Nanobody mutants against an IS110 family transposase

The target was an IS110 family transposase from the Terrabacteria group.

Target sequence, possibly a single domain: MTKSCNHSDLANAALFRVVIVRMRWHEPTKTYVARRTVQRLSKREIIRCLKRYVAREIYHLICKPHPTPEVPDVSHA

Starting nanobody, numbered sequentially along the chain: QLQLVESGGGLVQAGGSMRLSCAASRNIANLYFGWHRQAPGKQRELVAKIDYDSTIYADSVKGRFTISRDNTKNTVYLQMNSLKVEDTAVYYCAAADDYTGEEYWGQGTQVTVSS

Predicted starting complex, target first:
């Protein structure tokens, strides 16, 4: 991953922390990780996918009052 | 900032019951919670976790302990039944913020189970 010394680096680090917390604490996220591992995605690829879904979720939190954590649909990936 | 304050610990006889409480300093709707414990001379170990709906328990406490949350009171509980001397430990409440990825710990409460 290429480093950058701006706001995008701070946002990426925050997304990574959220993903790591969910992988440790959130049962649907653990189930997603298990399924993607069976589909032979690497840990790095799985984390990247989860970061994108967290970023989308945070965007919708700003615009929608009822956020819930999401996991990507494995049938589509 | 999030503060977690454990309460409800103390001395209890083996076979007895005790409920621990973990009061959070703010709304807990976006938080995951867990209880950990550390017995003398041992590593800190997970006892129970709760995300929004699902619970996970250490094998040594399954069927005896129940974690629950009350979002209206900003409080998480650990109901401990059929206590054993082996359950003697300092019990810590832990939380993780689903939006920021920050983790928080309480100061711990002593539970002592006498035979």
């Amino acid at each position: 991953m290429t480093k950058s010394c701006n706001h995008s680096d701070l946002a990426n680090a925050a997304l990574f922390r959220v993903v790591i917390v969910r992988m440790r604490w959130h049962e649907p996220t653990k189930t997603y990780v298990a399924r993607r591992t069976v589909q032979r995605l690497s840990k790095r690829e799985i984390i990247r996918c989860l970061k994108r879904y967290v970023a989308r979720e945070i965007y919708h939190l700003i615009c929608k009052p009822h956020p819930t954590p999401e996991v990507p649909d494995v049938s589509h990936a | 900032q999030l503060q977690l304050v454990e309460s409800g610990g103390g001395l209890v006889q083996a076979g007895g019951s005790m409920r621990l409480s973990c009061a959070a300093s703010r709304n807990i709707a976006n938080l995951y919670f867990g209880w950990h414990r550390q017995a003398p001379g041992k590593q800190r170990e997970l006892v129970a976790k709760i995300d929004y709906d699902s619970t996970i328990y250490a094998d040594s406490v399954k069927g005896r302990f129940t974690i629950s949350r009350d979002n209206t009171k900003n409080t998480v509980y650990l109901q401990m039944n059929s206590l054993k001397v082996e359950d003697t430990a300092v019990y810590y409440c832990a939380a993780a913020d689903d939006y920021t990825g920050e983790e928080y710990w309480g100061q711990g409460t002593q539970v002592t189970v006498s035979s």

All structures and binding effects below were predicted by computation, and none was measured experimentally.

Mutant 1. The Y32V form of the binder was predicted to grip the target less tightly than the starting design, which remained the baseline. The mutation replaced a large aromatic side chain in CDR1 with a small branched one. Neither sequence could be placed reliably on the target, so there were no contacts to explain the loss.

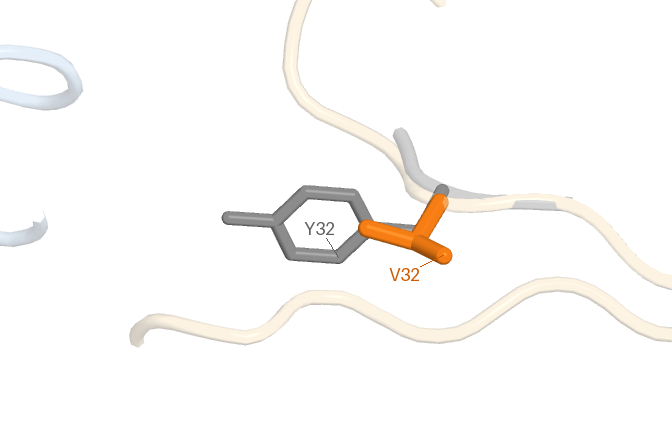
Y32V with the old binder laid onto the new pose, the old side chain gray and the new one orange; target residues, blue in close-ups, are too distant to be drawn here. Throughout, dashed lines are the polar contacts of just the one model drawn; the text counts only contacts that most of the models share.

Mutant 2. Introduced into CDR2, D51Y improved the computed affinity. A negatively charged side chain gave way to a neutral aromatic one, and the binder now had a defined pose. Y51 made no consistent contact with the target, however, so its benefit may have been indirect. D51Y became the baseline.

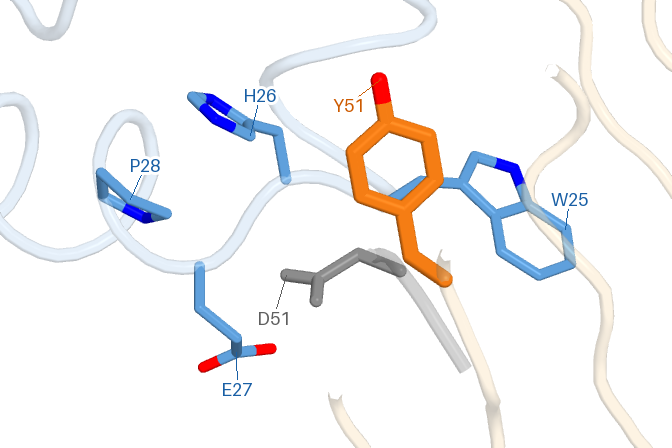
D51Y with target residues W25, H26, E27 and P28.

Mutant 3. The modelled affinity of A94V+A96L came out far behind that of the baseline. Both CDR3 alanines had rested against target W25, and with the larger side chains no dependable pose emerged. Their small methyl groups probably left room for the bulky tryptophan ring, although the loss could not be assigned to either mutation alone.

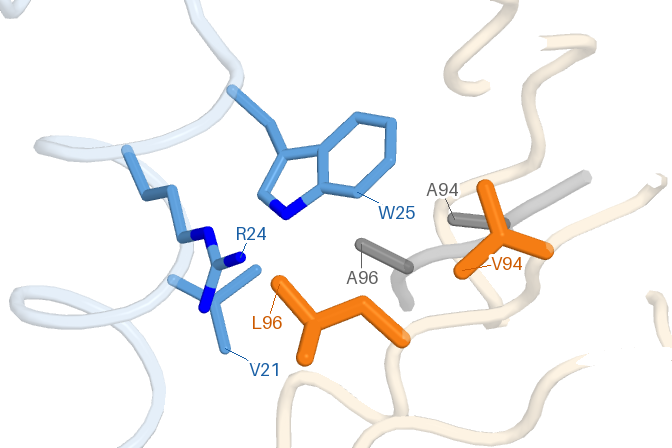
A94V+A96L with target residues V21, R24 and W25.

Mutant 4. A94Q was expected to leave the binder less able to bind the target. It changed just one of the alanines against target W25, and that was enough to make the pose uncertain. Glutamine is longer and more polar than alanine, and likely fitted poorly so close to the ring.

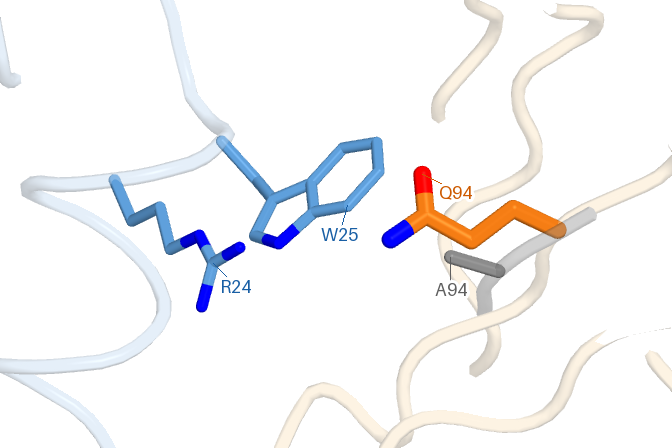
A94Q beside target R24 and W25.

Mutant 5. The F33I+E103S form held the target less tightly in the prediction. In the baseline, F33 of CDR1 only grazed target W25, whereas E103 of CDR3 formed a salt bridge with target R24 and a hydrogen bond to W25. The mutant had no reliable placement. Short, uncharged serine cannot make that salt bridge, a plausible cause, but F33I may also have contributed.

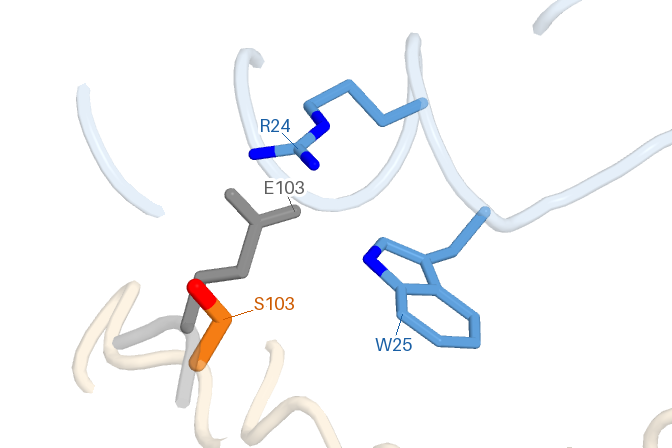
E103S with target R24 and W25.

Mutant 6. Together, A94D+T100Y severely compromised the predicted affinity. Within CDR3, A94 had sat against target W25 and T100 had lightly brushed target R17 and V18, but the mutant found no convincing pose. A larger, charged group beside the tryptophan would fit the earlier losses at position 94. The effect of the added bulk at position 100 was not isolated.

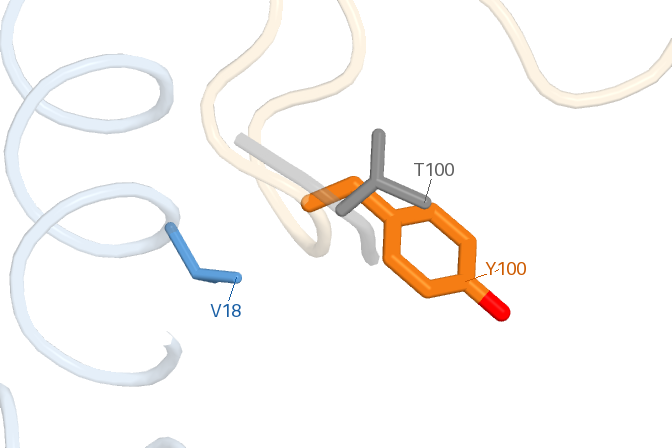
T100Y near target V18, with the mutant laid onto the baseline pose.

Mutant 7. Set against the baseline, D53S+E103D came out behind in computed affinity. D53 in CDR2 had no lasting target contact, while E103 had engaged target R24 and W25, and the mutant could not be positioned with confidence. Aspartate keeps the charge of glutamate but is one carbon shorter, so reach may matter at position 103, though a cost from D53S was not excluded.

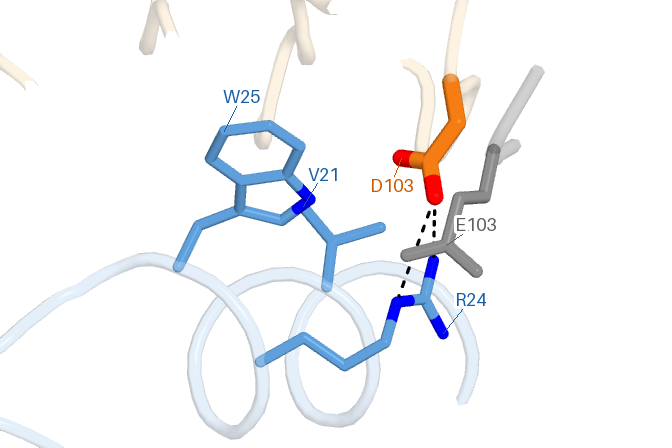
E103D with target residues V21, R24 and W25.

Mutant 8. K49I+G101Y was predicted to reduce the binder's ability to bind. K49 in CDR2 had hydrogen-bonded to the backbone of target W25, lain against W25 and E27, and formed a salt bridge with E27. G101 in CDR3 had skimmed the helical target residues R17, V18 and V21. The new pose was unresolved, and either the loss of the lysine's amino group or crowding by the tyrosine could have been responsible.

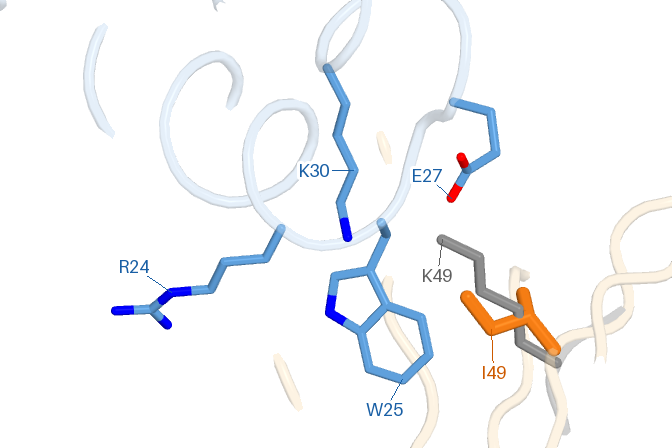
K49I with target R24, W25, E27 and K30, the mutant overlaid on the baseline pose.

Mutant 9. The K49L form was modelled as gripping the target less tightly. This mutation isolated position 49, and again no trustworthy pose remained. Leucine offers a hydrocarbon surface but can neither pair with target E27 nor donate a side-chain hydrogen bond to the W25 backbone, which suggested that the charged tip of the lysine mattered.

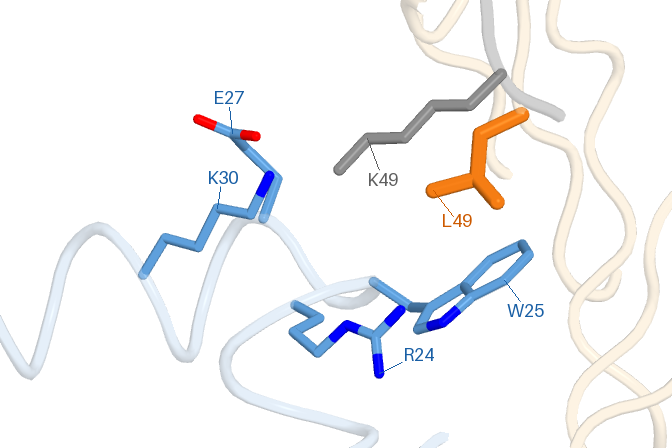
K49L with target residues R24, W25, E27 and K30.

Mutant 10. Placed in CDR3, D98P greatly improved the predicted affinity. D98 had simply leaned on target R22, with no salt bridge despite their opposite charges, whereas P98 made a backbone hydrogen bond to it. Elsewhere, binder Y32 gained packing against target V21, and binder Y51 against target H26. Removing the aspartate may have let the loop settle more favorably against the helix. The baseline became D51Y+D98P.

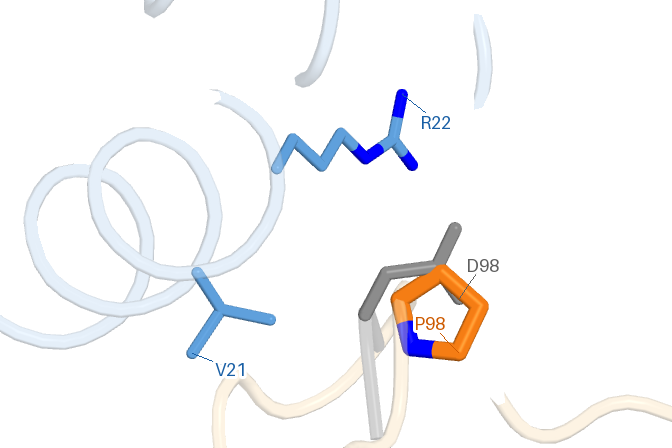
D98P beside target V21 and R22.

Mutant 11. The computed affinity of Y32Q+K49H fell far behind the new baseline. Y32 had spread across target V21, R22, W25 and H26. K49 had held the W25 backbone and E27, despite the nearby positive charge of target K30. The mutant lacked a credible pose. Glutamine has no aromatic face, and histidine is shorter than lysine and mostly neutral, so both mutations could have cost contacts.

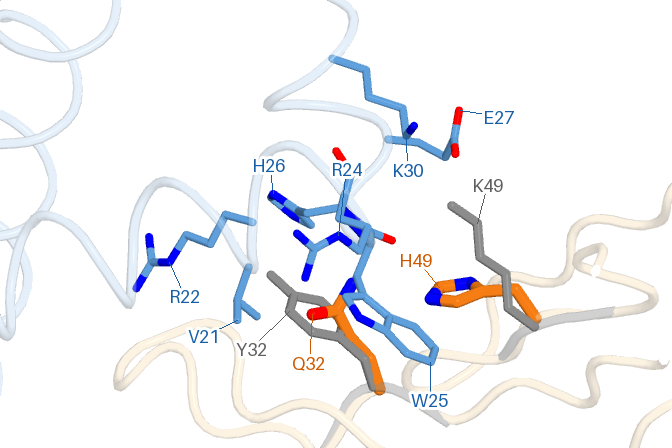
Y32Q+K49H laid onto the baseline pose, with target V21, R22, R24, W25, H26, E27 and K30.

Mutant 12. Y99E was expected to leave the nanobody less able to bind. This CDR3 position touched L61, in a target helix, both before and after the mutation. The difference probably lay in the quality of that contact, since an aromatic ring suits a nonpolar leucine better than a charged glutamate does.

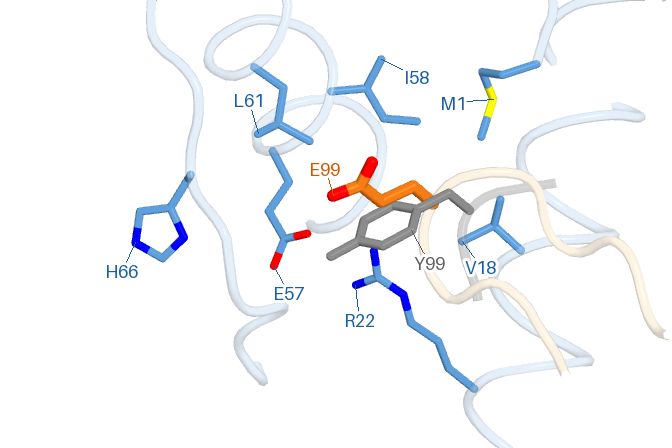
Y99E with target residues including V18, R22, E57, I58 and L61.

Mutant 13. The Y32Q+G101Q form had a much looser predicted grip on the target. The mutations removed the ring lying across target V21, R22, W25 and H26, and added a side chain where glycine had just reached target R17, V18 and V21. No reliable pose was obtained. Every mutant lacking Y32 had fared worse, consistent with a need for its ring, but Y32Q was never tested alone.

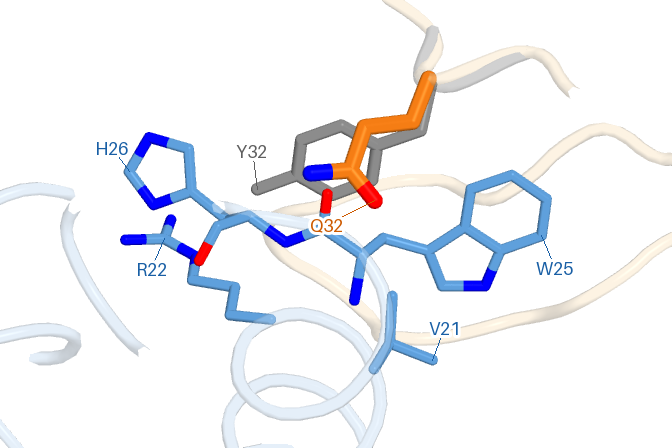
Y32Q with target V21, R22, W25 and H26, the mutant superimposed on the baseline pose.

Mutant 14. Introduced together into CDR3, P98L+E102D improved the modelled affinity. L98 kept the backbone hydrogen bond to target R22 and added packing against R22 and the target loop residue H26. Position 102 made no persistent contact in either form. Binder Y32 lost its packing with target V21 and H26, and binder Y51 lost its contact with H26. The leucine's contacts may have outweighed these losses, although its effect was not separated from that of E102D. Both mutations were carried into the baseline.

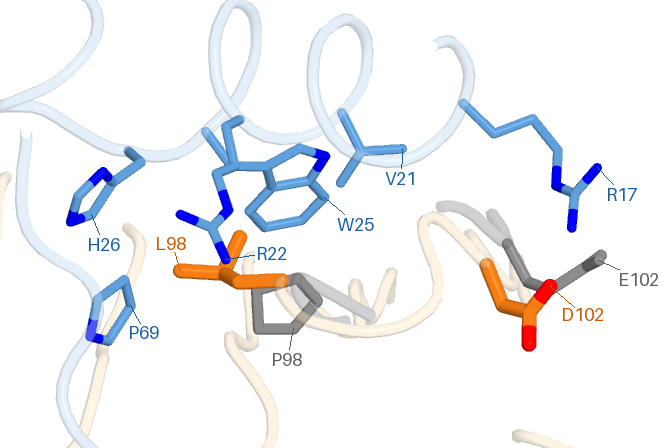
P98L+E102D with target R17, V21, R22, W25, H26 and P69.

Mutant 15. Against that baseline, A94D+D97K came out far behind in predicted affinity. A94 had been in contact with target W25, while D97, also in CDR3, had only a glancing contact with target V21. The mutant's placement was uncertain. Aspartate beside the tryptophan was again a likely burden, though the charge reversal at position 97 could also have hurt near this arginine-rich helix.

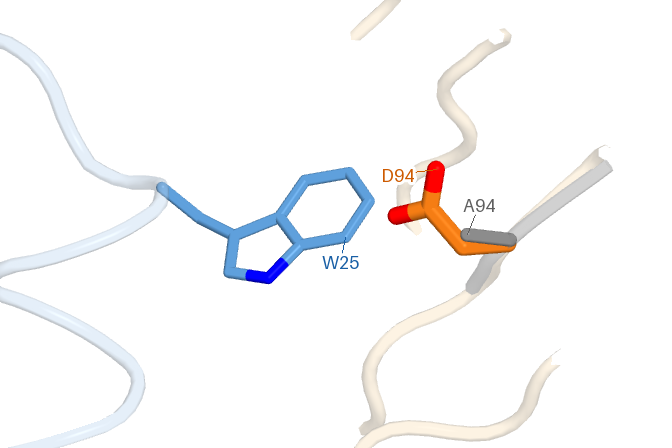
A94D beside target W25, with the mutant laid onto the baseline pose.

Mutant 16. L98M was predicted to leave the binder far less able to bind. M98 retained the backbone hydrogen bond to target R22 but lost the packing against R22 and H26. New contacts of binder Y32 with target H26, and of binder E103 with target V21, did not compensate. Flexible methionine may have offered neither the branched shape of leucine nor the rigidity of proline, and the baseline was kept.

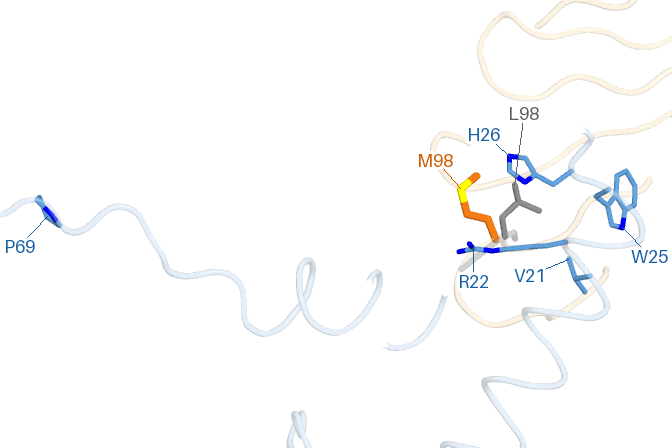
L98M with target V21, R22, W25, H26 and P69.

The best design overall was mutant 14, which carried D51Y+D98L+E102D relative to the start. Its predicted binding was far better than that of the starting nanobody, and its interface was modelled with confidence.

Final sequence: QLQLVESGGGLVQAGGSMRLSCAASRNIANLYFGWHRQAPGKQRELVAKIYYDSTIYADSVKGRFTISRDNTKNTVYLQMNSLKVEDTAVYYCAAADLYTGDEYWGQGTQVTVSS

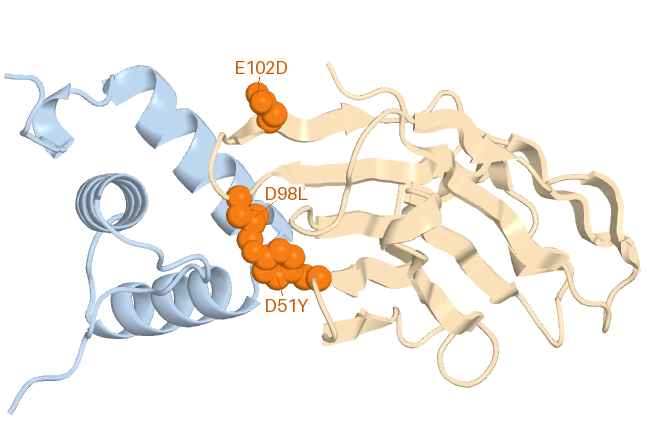
The whole final complex, with the target pale blue, the binder pale orange and the side chains that differ from the start as orange spheres.

For this target, the predictions favored a binder built around target W25, with binder Y32, framework H36, A94 and A96 packed against it. They favored an aromatic ring at position 32 and small side chains at 94 and probably 96, which was never changed alone. Around this core they favored long, complementary charges. Binder K49 reached the target's W25 backbone and E27, which binder I56 also touched, and binder E103 reached target R24 and W25.

Elsewhere in CDR3, the predictions favored leucine at 98 against target R22 and H26, and tyrosine at 99 against target L61. Tyrosine was also preferred to aspartate at binder position 51, for reasons the contacts left unclear. The changes to avoid were added bulk or charge at 94, a nonpolar residue at 49, loss of the ring at 32 or 99, aspartate or methionine at 98 and, less certainly, a shorter side chain at 103.